Scientist: The target is a CopZ family metallochaperone from Pseudomonadota, and the binder is an 80-residue minibinder.

Target sequence: MSEIKLEVTGMTCQHCVRAVTQALESTPGVDKAEVDLKSGTAVVHGQAEPDKLIAAIKEEGYDAKMQGGDLSYVLLYTSPGCPDCAAVKRYLEVHSIAYEERDVTAPGVAEEAKSRYGVRVAPITVINGDVLYGTFAEQKPRLNAAFGG

Starting binder: SEKELKEEYKEEIERLILEATEENLDEIEDKIDSLIEKMSGEKITKEERRIFRKAMIENPEDPAKLYYYYPFKIYWALNN

Computed backbone of the complex, before any changes:
């Protein structure tokens, strides 16, 4: 059983806490979610993917990221031989940013990207549930804002 | 065969990318979009077309790599 800690922004009352808790516990792989209003944090127990947890919270109207301030959960959808995909990977590696890579040619991956983010062209960079797409040159200013400034 | 037909579409798309210039880009993209529509049954969106055009301009020396900018459409047409 793993533990994932999230920072949740925008909760102002106990109704918000209940909404976030229910959304997290409805996410596949979650055993229990403990949400604290005063600290703005959620602790999730289970085997859930961080991007799904963050997406669930955002669907409820709140913002979320991995706890720790400097930690980001980064998901990168790539296609084999894609030059802009290679450029995004190089950027993340040069900045020592950990990321999970998903190959859009693998079963179900292209459908996942389309259904969650509405994008069908790699590279697709998801940072704590926020999606970036387009060429590397188009993504770079937003990557700089997120990681390097 | 279906595999041979898909390879013909790939080759034609690659050839069209090599023919692209600033002057004929709309015509080239119309032809590429038509081939992808035949392969997949889905139209290319305005945003996808914009991304592909920018990628073609930025990566002029390797058209086979630009083929992978349409992974969802080409993947479906070539593997489904």

Where is the site?

Colleague: It spans the target's Ser79 to Asp84, Val104 and Thr105, the helix around Ala110, the loop around Arg120, and Tyr133 to Glu138. The binder meets it with helices 3 and 4 and nearby loops. Every structure and outcome here is computed, and none is measured.

Scientist: The first round makes Pro71Arg and Lys73Leu in binder helix 4. Pro71 rests on target Val104, while Lys73 grazes target Arg120. In which direction do they push predicted binding?

Colleague: Upward, so both enter the parent sequence, the best design so far. Arg71 hydrogen-bonds to the target's Pro80 backbone and touches Thr105, while Leu73 lies against target Arg120. Binder Phe72 and Trp76 also gain contacts. The new hydrogen bond may help, as may removing a positive charge beside Arg120, but their effects can't be separated.

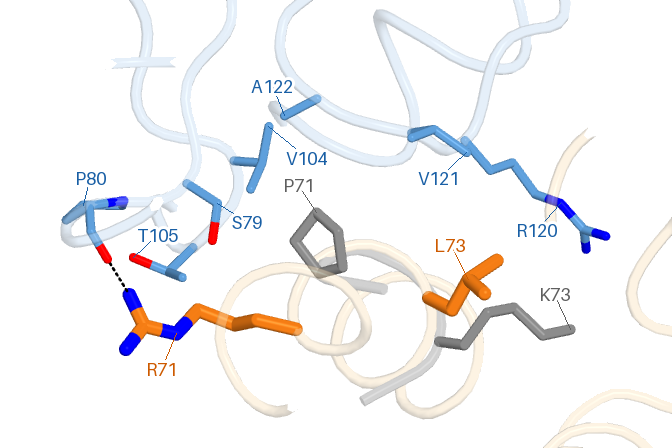
Pro71Arg and Lys73Leu near target Pro80, Thr105 and Arg120, with old side chains gray, new ones orange and target residues blue. Each close-up shows one of several predicted models, with close polar atoms joined by dashes; the text goes by what most predictions agree on, which may be fewer bonds.

Scientist: In helix 3, Glu48 forms a salt bridge with target Arg120, and Glu58 hydrogen-bonds to target Thr135, near the like-charged Asp84. With Glu48Ser and Glu58Phe, would the complex be more or less stable?

Colleague: Far less stable, by prediction. The variant has no reliable placement on the target. Losing either polar interaction could be responsible.

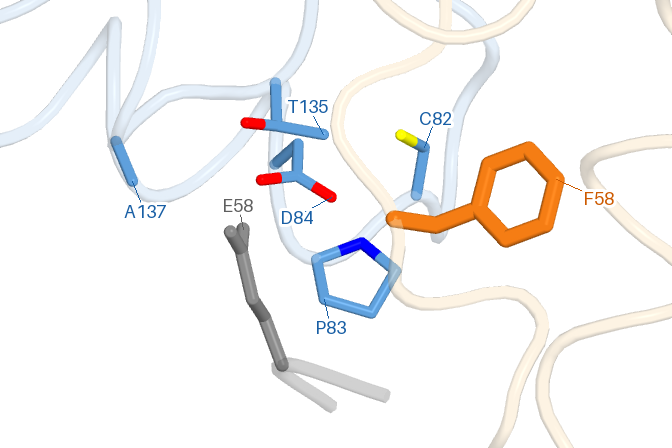
Glu58Phe, overlaid on the parent's pose, near target Asp84 and Thr135.

Scientist: Binder Ile51 sits against target Val121, Tyr133 and Gly134, and binder Tyr68 lines the target's Ser79 to Cys82 loop. Would a variant with Ile51Asn and Tyr68Asn bind more weakly than the parent, or more strongly?

Colleague: Much more weakly, the prediction says, with no trustworthy arrangement. Small, polar asparagines probably cover these surfaces poorly, though either mutation could dominate.

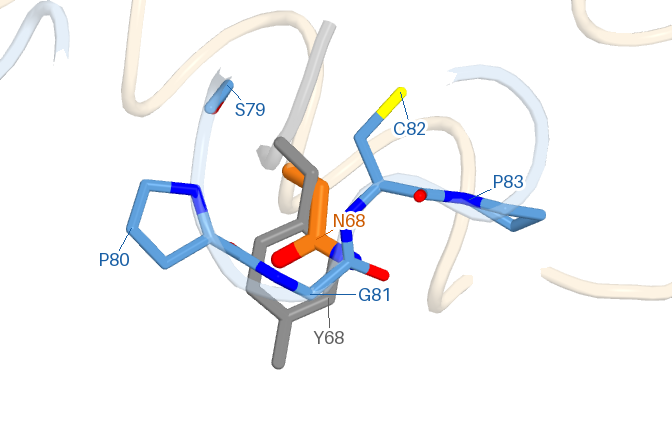
Tyr68Asn, overlaid on the parent's pose, beside target Ser79 to Pro83.

Scientist: Glu48Met alone replaces the glutamate that pairs with target Arg120 and touches Val121. True or false: this variant binds less tightly than the parent.

Colleague: True, it is predicted to bind far less tightly, and its position is uncertain. Methionine is long but uncharged, which suggests that length cannot substitute for the salt bridge.

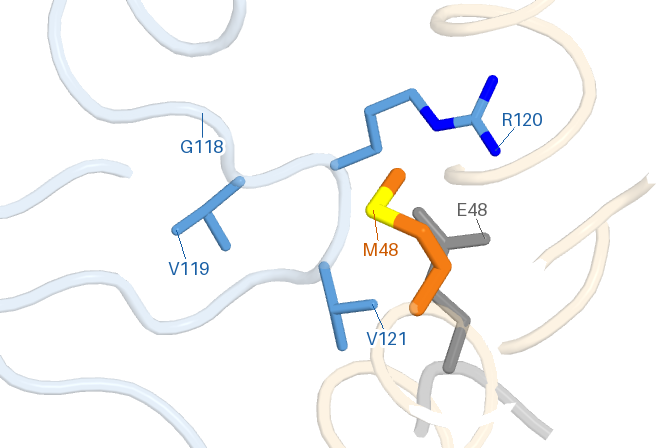
Glu48Met, overlaid on the parent's pose, near target Arg120 and Val121.

Scientist: Glu8Lys reverses a charge in binder helix 1, where Glu8 has no consistent target contact. Which way does it push binding?

Colleague: Nowhere; predicted binding stays about level, and the parent is kept. Lys8 has no consistent contact either. Elsewhere, binder Glu42 gains a salt bridge to target Lys114, and binder Lys65 leaves target Pro83.

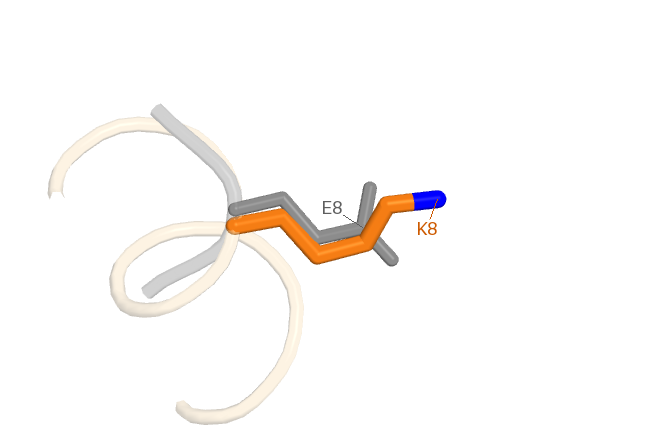
Glu8Lys, with no target residue close enough to draw.

Scientist: Glu48Val puts a branched side chain where the glutamate meets target Arg120 and Val121. Would the complex be more or less stable?

Colleague: Much less stable in the prediction, with no dependable pose. Valine might seem a match for the target's Val121, but it apparently can't make up for the lost charge pairing.

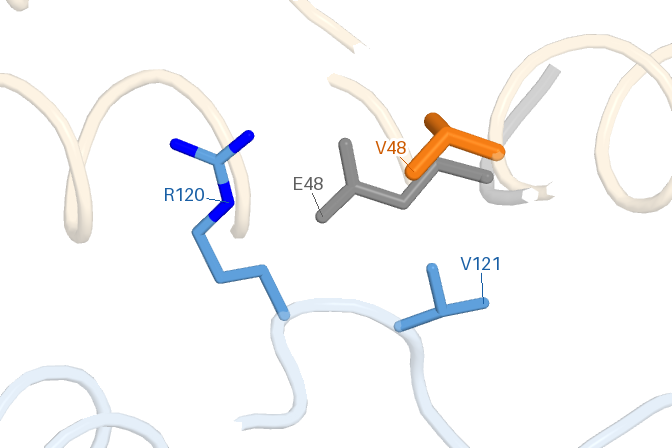
Glu48Val, overlaid on the parent's pose, beside target Arg120 and Val121.

Scientist: Take Ile51His with Arg71Gly. Ile51 covers the target's Val121, Tyr133 and Gly134, and Arg71 bonds to its Pro80 backbone. Weaker than the parent, or stronger?

Colleague: Far weaker, as modelled, and the new contacts are uncertain. Histidine may fit the nonpolar patch badly, while glycine removes a bonding side chain and can loosen a helix. Neither is tested alone.

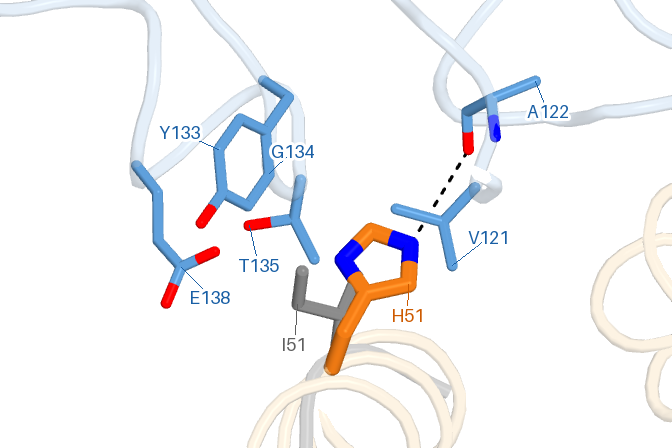
Ile51His near target Val121, Tyr133 and Gly134.

Scientist: Lys54 in helix 3 leans on target Thr135 and Glu138. True or false: the Lys54Arg variant binds less tightly.

Colleague: False; predicted binding is roughly equal, so lysine stays. Arg54 touches Thr135 but no longer Glu138. Either long, positive side chain seems acceptable here.

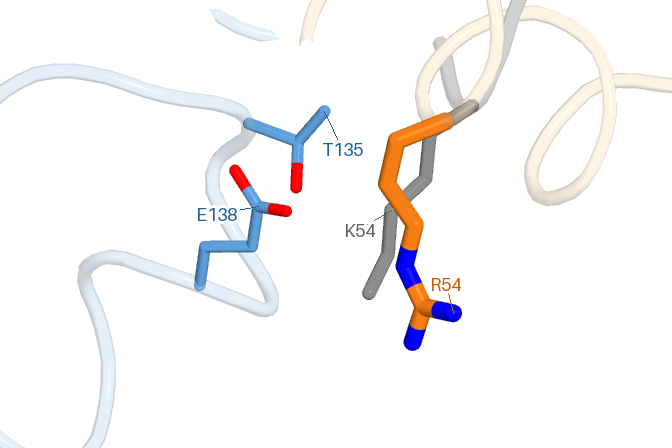
Lys54Arg beside target Thr135 and Glu138.

Scientist: Also in helix 3, Ala55 skims target Asp84 and Thr135, and Glu58 hydrogen-bonds to that threonine. Where do Ala55Asp and Glu58Tyr push binding?

Colleague: Sharply downward in the prediction, leaving no clear placement. Asp55 may be repelled by target Asp84, or Tyr58 may be too bulky. Both aromatic replacements of Glu58 come with a second mutation, so its own importance remains open.

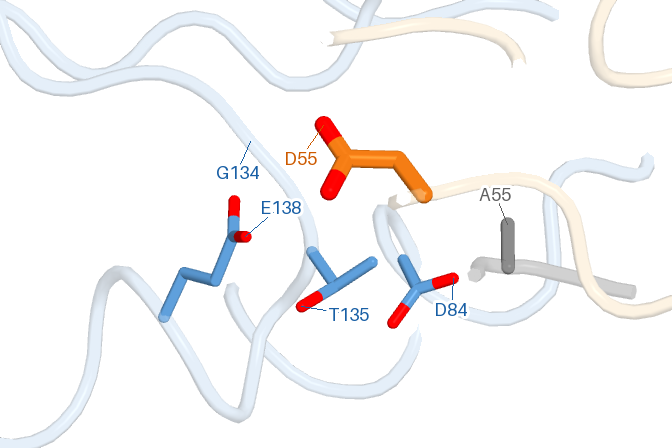
Ala55Asp near target Asp84, Thr135 and Glu138.

Scientist: Glu42, in a binder loop, pairs with target Arg120. Binder Phe72 nestles among target residues including Val104, Ala110, Val121 and Ile124. Would Glu42Arg with Phe72Trp make the complex more or less stable?

Colleague: Far less stable, as computed, without a credible pose. Arg42 would face another positive charge, and tryptophan may overfill the hydrophobic pocket. Either could be enough.

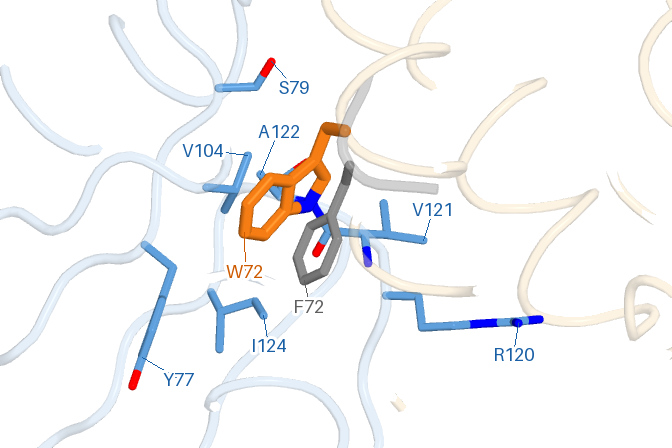
Phe72Trp, overlaid on the parent's pose, among target Val104, Val121 and Ile124.

Scientist: Glu48Gln turns the carboxylate facing target Arg120 into an amide. Would binding be weaker or stronger?

Colleague: Much weaker is the prediction, and the binder can't be placed reliably. Glutamine nearly matches glutamate's shape and can still hydrogen-bond, so this points to the negative charge itself.

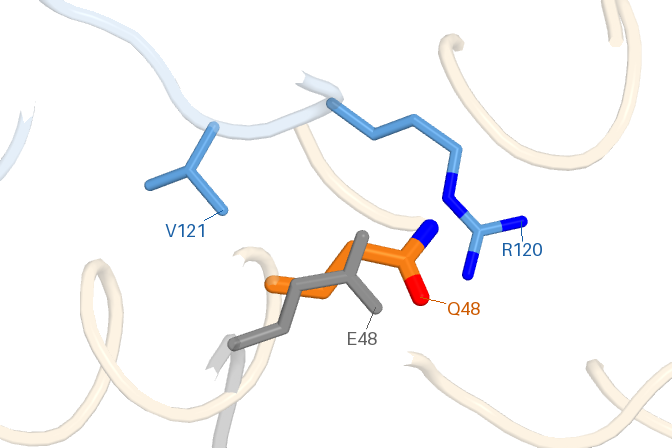
Glu48Gln, overlaid on the parent's pose, near target Arg120 and Val121.

Scientist: Binder loop residue Ile44 brushes target Arg120, and Lys65 in helix 4 rests on target Pro83. True or false: Ile44Asp with Lys65Leu binds less tightly.

Colleague: True, far less tightly by prediction, with no settled pose. An extra acid near Arg120 might look attractive, and the parent's contacts don't explain so large a loss.

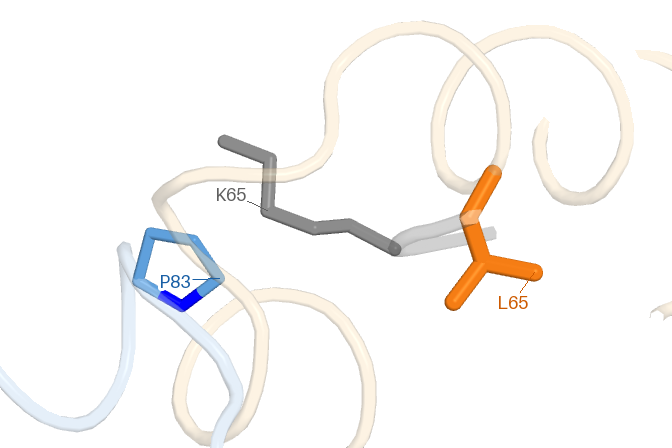
Lys65Leu, overlaid on the parent's pose, beside target Pro83.

Scientist: Thr45, in that same binder loop, only just reaches target Arg120. In which direction does Thr45Tyr push binding?

Colleague: Steeply downward, as modelled, and no arrangement is convincing. Such a faint contact hardly explains it. Perhaps the large ring disturbs the loop leading into helix 3.

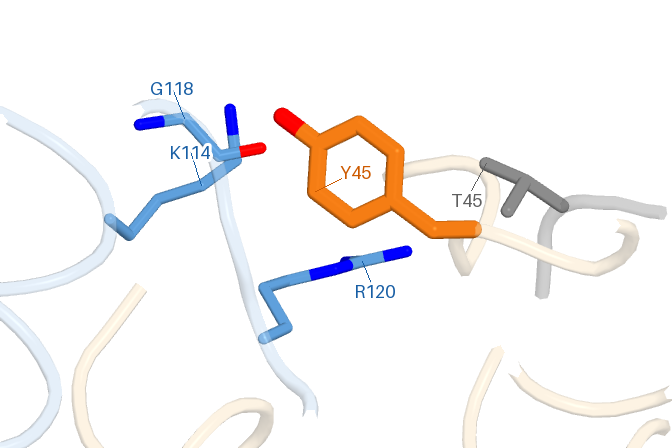
Thr45Tyr, overlaid on the parent's pose, near target Lys114 and Arg120.

Scientist: If Glu42Tyr alone replaced the loop glutamate that pairs with target Arg120, would the complex be more or less stable?

Colleague: It is expected to be much less stable, and its geometry is unresolved. Tyrosine can stack against arginine, but this position appears to need the acid.

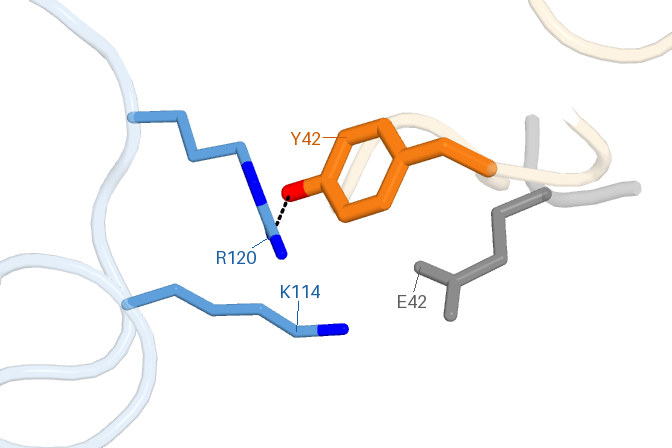
Glu42Tyr near target Lys114 and Arg120.

Scientist: Phe72Met replaces the ring in the target pocket formed around Val104, Ala110, Ala113, Val121 and Ile124. Would it bind more weakly than the parent, or more strongly?

Colleague: More strongly, by prediction, and Met72 joins the parent sequence. It keeps the pocket contacts except Ala113. Binder Glu42 gains a salt bridge to target Lys114, and binder Tyr69 settles against target Asp84, though some contacts go, including binder Ile51 with target Val121. A flexible hydrophobic chain may let the interface adjust while keeping the pocket filled.

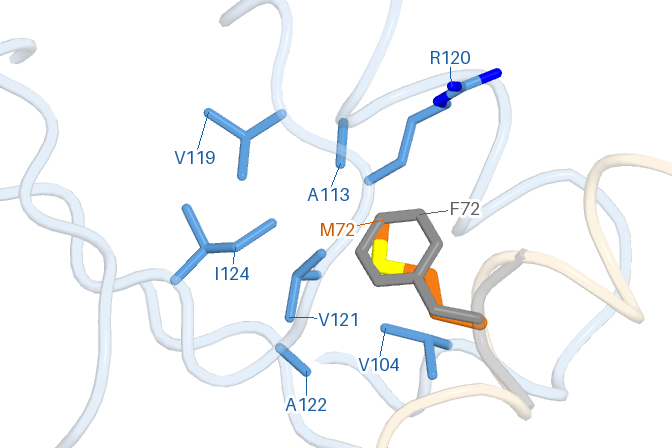
Phe72Met among target Val104, Ala113, Val121 and Ile124.

Scientist: Tyr75 in helix 4 lies against target Thr105. True or false: the Tyr75Ile variant binds less tightly.

Colleague: False; it is predicted to bind more tightly and is carried forward. Ile75 still touches Thr105. Binder Glu48 and Tyr69 gain hydrogen bonds to the target backbone at Arg120 and Asp84, respectively, and binder Ile51 regains target Val121, while a few other contacts lapse. The smaller side chain may let the helices seat better.

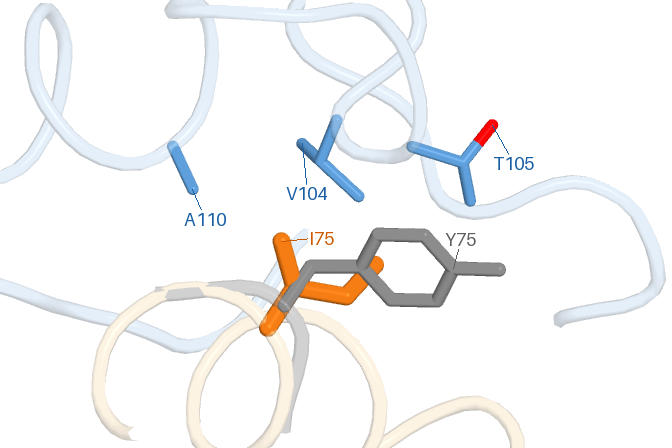
Tyr75Ile near target Val104, Thr105 and Ala110.

Scientist: Binder Leu73 now rests on target Arg120, and their backbones share a hydrogen bond. Which way does Leu73Trp push binding?

Colleague: Downward, as computed, so leucine stays. Trp73 still touches Arg120 and binder Tyr68 regains target Pro80, but the backbone bond disappears. The larger ring probably fits less well against this loop.

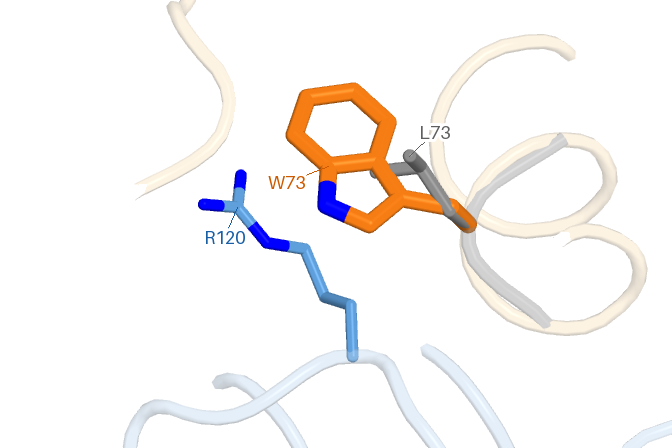
Leu73Trp beside target Arg120.

Scientist: Binder Glu48 now touches target Val119 and holds Arg120 through both a salt bridge and a hydrogen bond to its backbone. With Glu48Asp, would the complex be more or less stable?

Colleague: Far less stable, by prediction. Asp48 keeps the salt bridge but loses the other contacts. Binder Leu73 also loses its backbone bond, and binder Trp76 leaves target Ala110. Aspartate is one carbon shorter, so this position seems to need glutamate's reach as well as its charge.

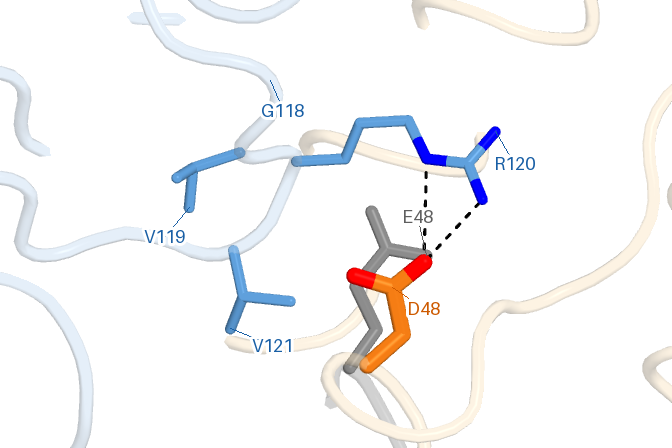
Glu48Asp near target Val119, Arg120 and Val121.

Scientist: Met72Phe restores the ring in the target's Val104 pocket, while Trp76Leu changes a helix 4 residue touching target Ala110, Glu111, Lys114 and Arg120. Would the pair bind more weakly or more strongly?

Colleague: More strongly, as modelled, and both are kept. Leu76 retains those contacts, Phe72 adds target Ala122, and binder Arg71 gains a hydrogen bond to target Ser79. Binder Glu48 and Leu73 lose their bonds to the Arg120 backbone, so those appear dispensable. Since methionine wins in the earlier round, the preference at 72 may depend on its neighbours, or Leu76 may outweigh a cost of the ring.

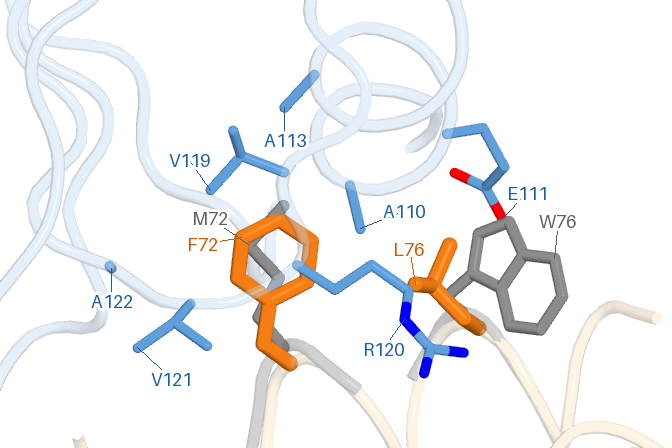
Met72Phe and Trp76Leu near target Ala110, Glu111, Arg120 and Ala122.

Scientist: Which design is best overall?

Colleague: That one, carrying Pro71Arg, Lys73Leu, Tyr75Ile and Trp76Leu, all in helix 4. It is predicted to bind far better than the start, with a confidently modelled interface.

Final binder: SEKELKEEYKEEIERLILEATEENLDEIEDKIDSLIEKMSGEKITKEERRIFRKAMIENPEDPAKLYYYYRFLIILALNN

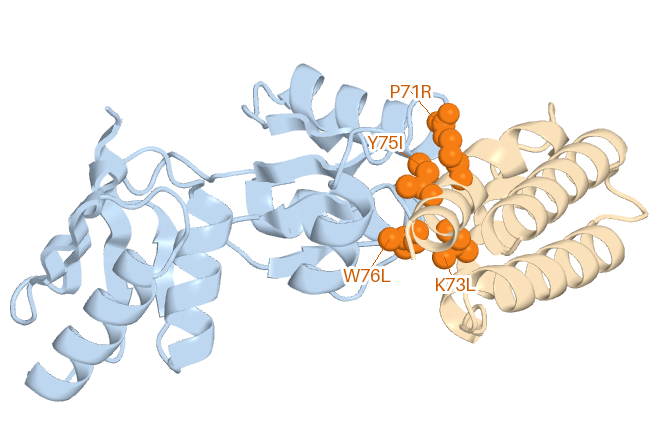
The final complex, with the target pale blue, the binder pale orange and side chains that differ from the start as orange spheres.

Scientist: What does this target want from a binder?

Colleague: The predictions favor glutamates at binder positions 42 and 48 around target Arg120, with Glu42 also reaching target Lys114. At 48, both charge and length seem necessary.

They also favor phenylalanine or methionine at binder position 72 in the hydrophobic pocket, with moderately sized aliphatic neighbours: Leu73, Ile75 and Leu76. In the best design, binder Tyr68, Tyr69 and Arg71 engage the target's Ser79 to Asp84 stretch, and binder Ile51 covers target Val121 and Tyr133, though none of these binder residues is tested alone. Position 54 accepts lysine or arginine.

The predictions argue against neutralizing or shortening Glu48, and against large aromatic rings at binder positions 42, 45 and 73. Paired mutations suggest, less firmly, avoiding polar replacements at 51, aromatics at 58 and tryptophan at 72.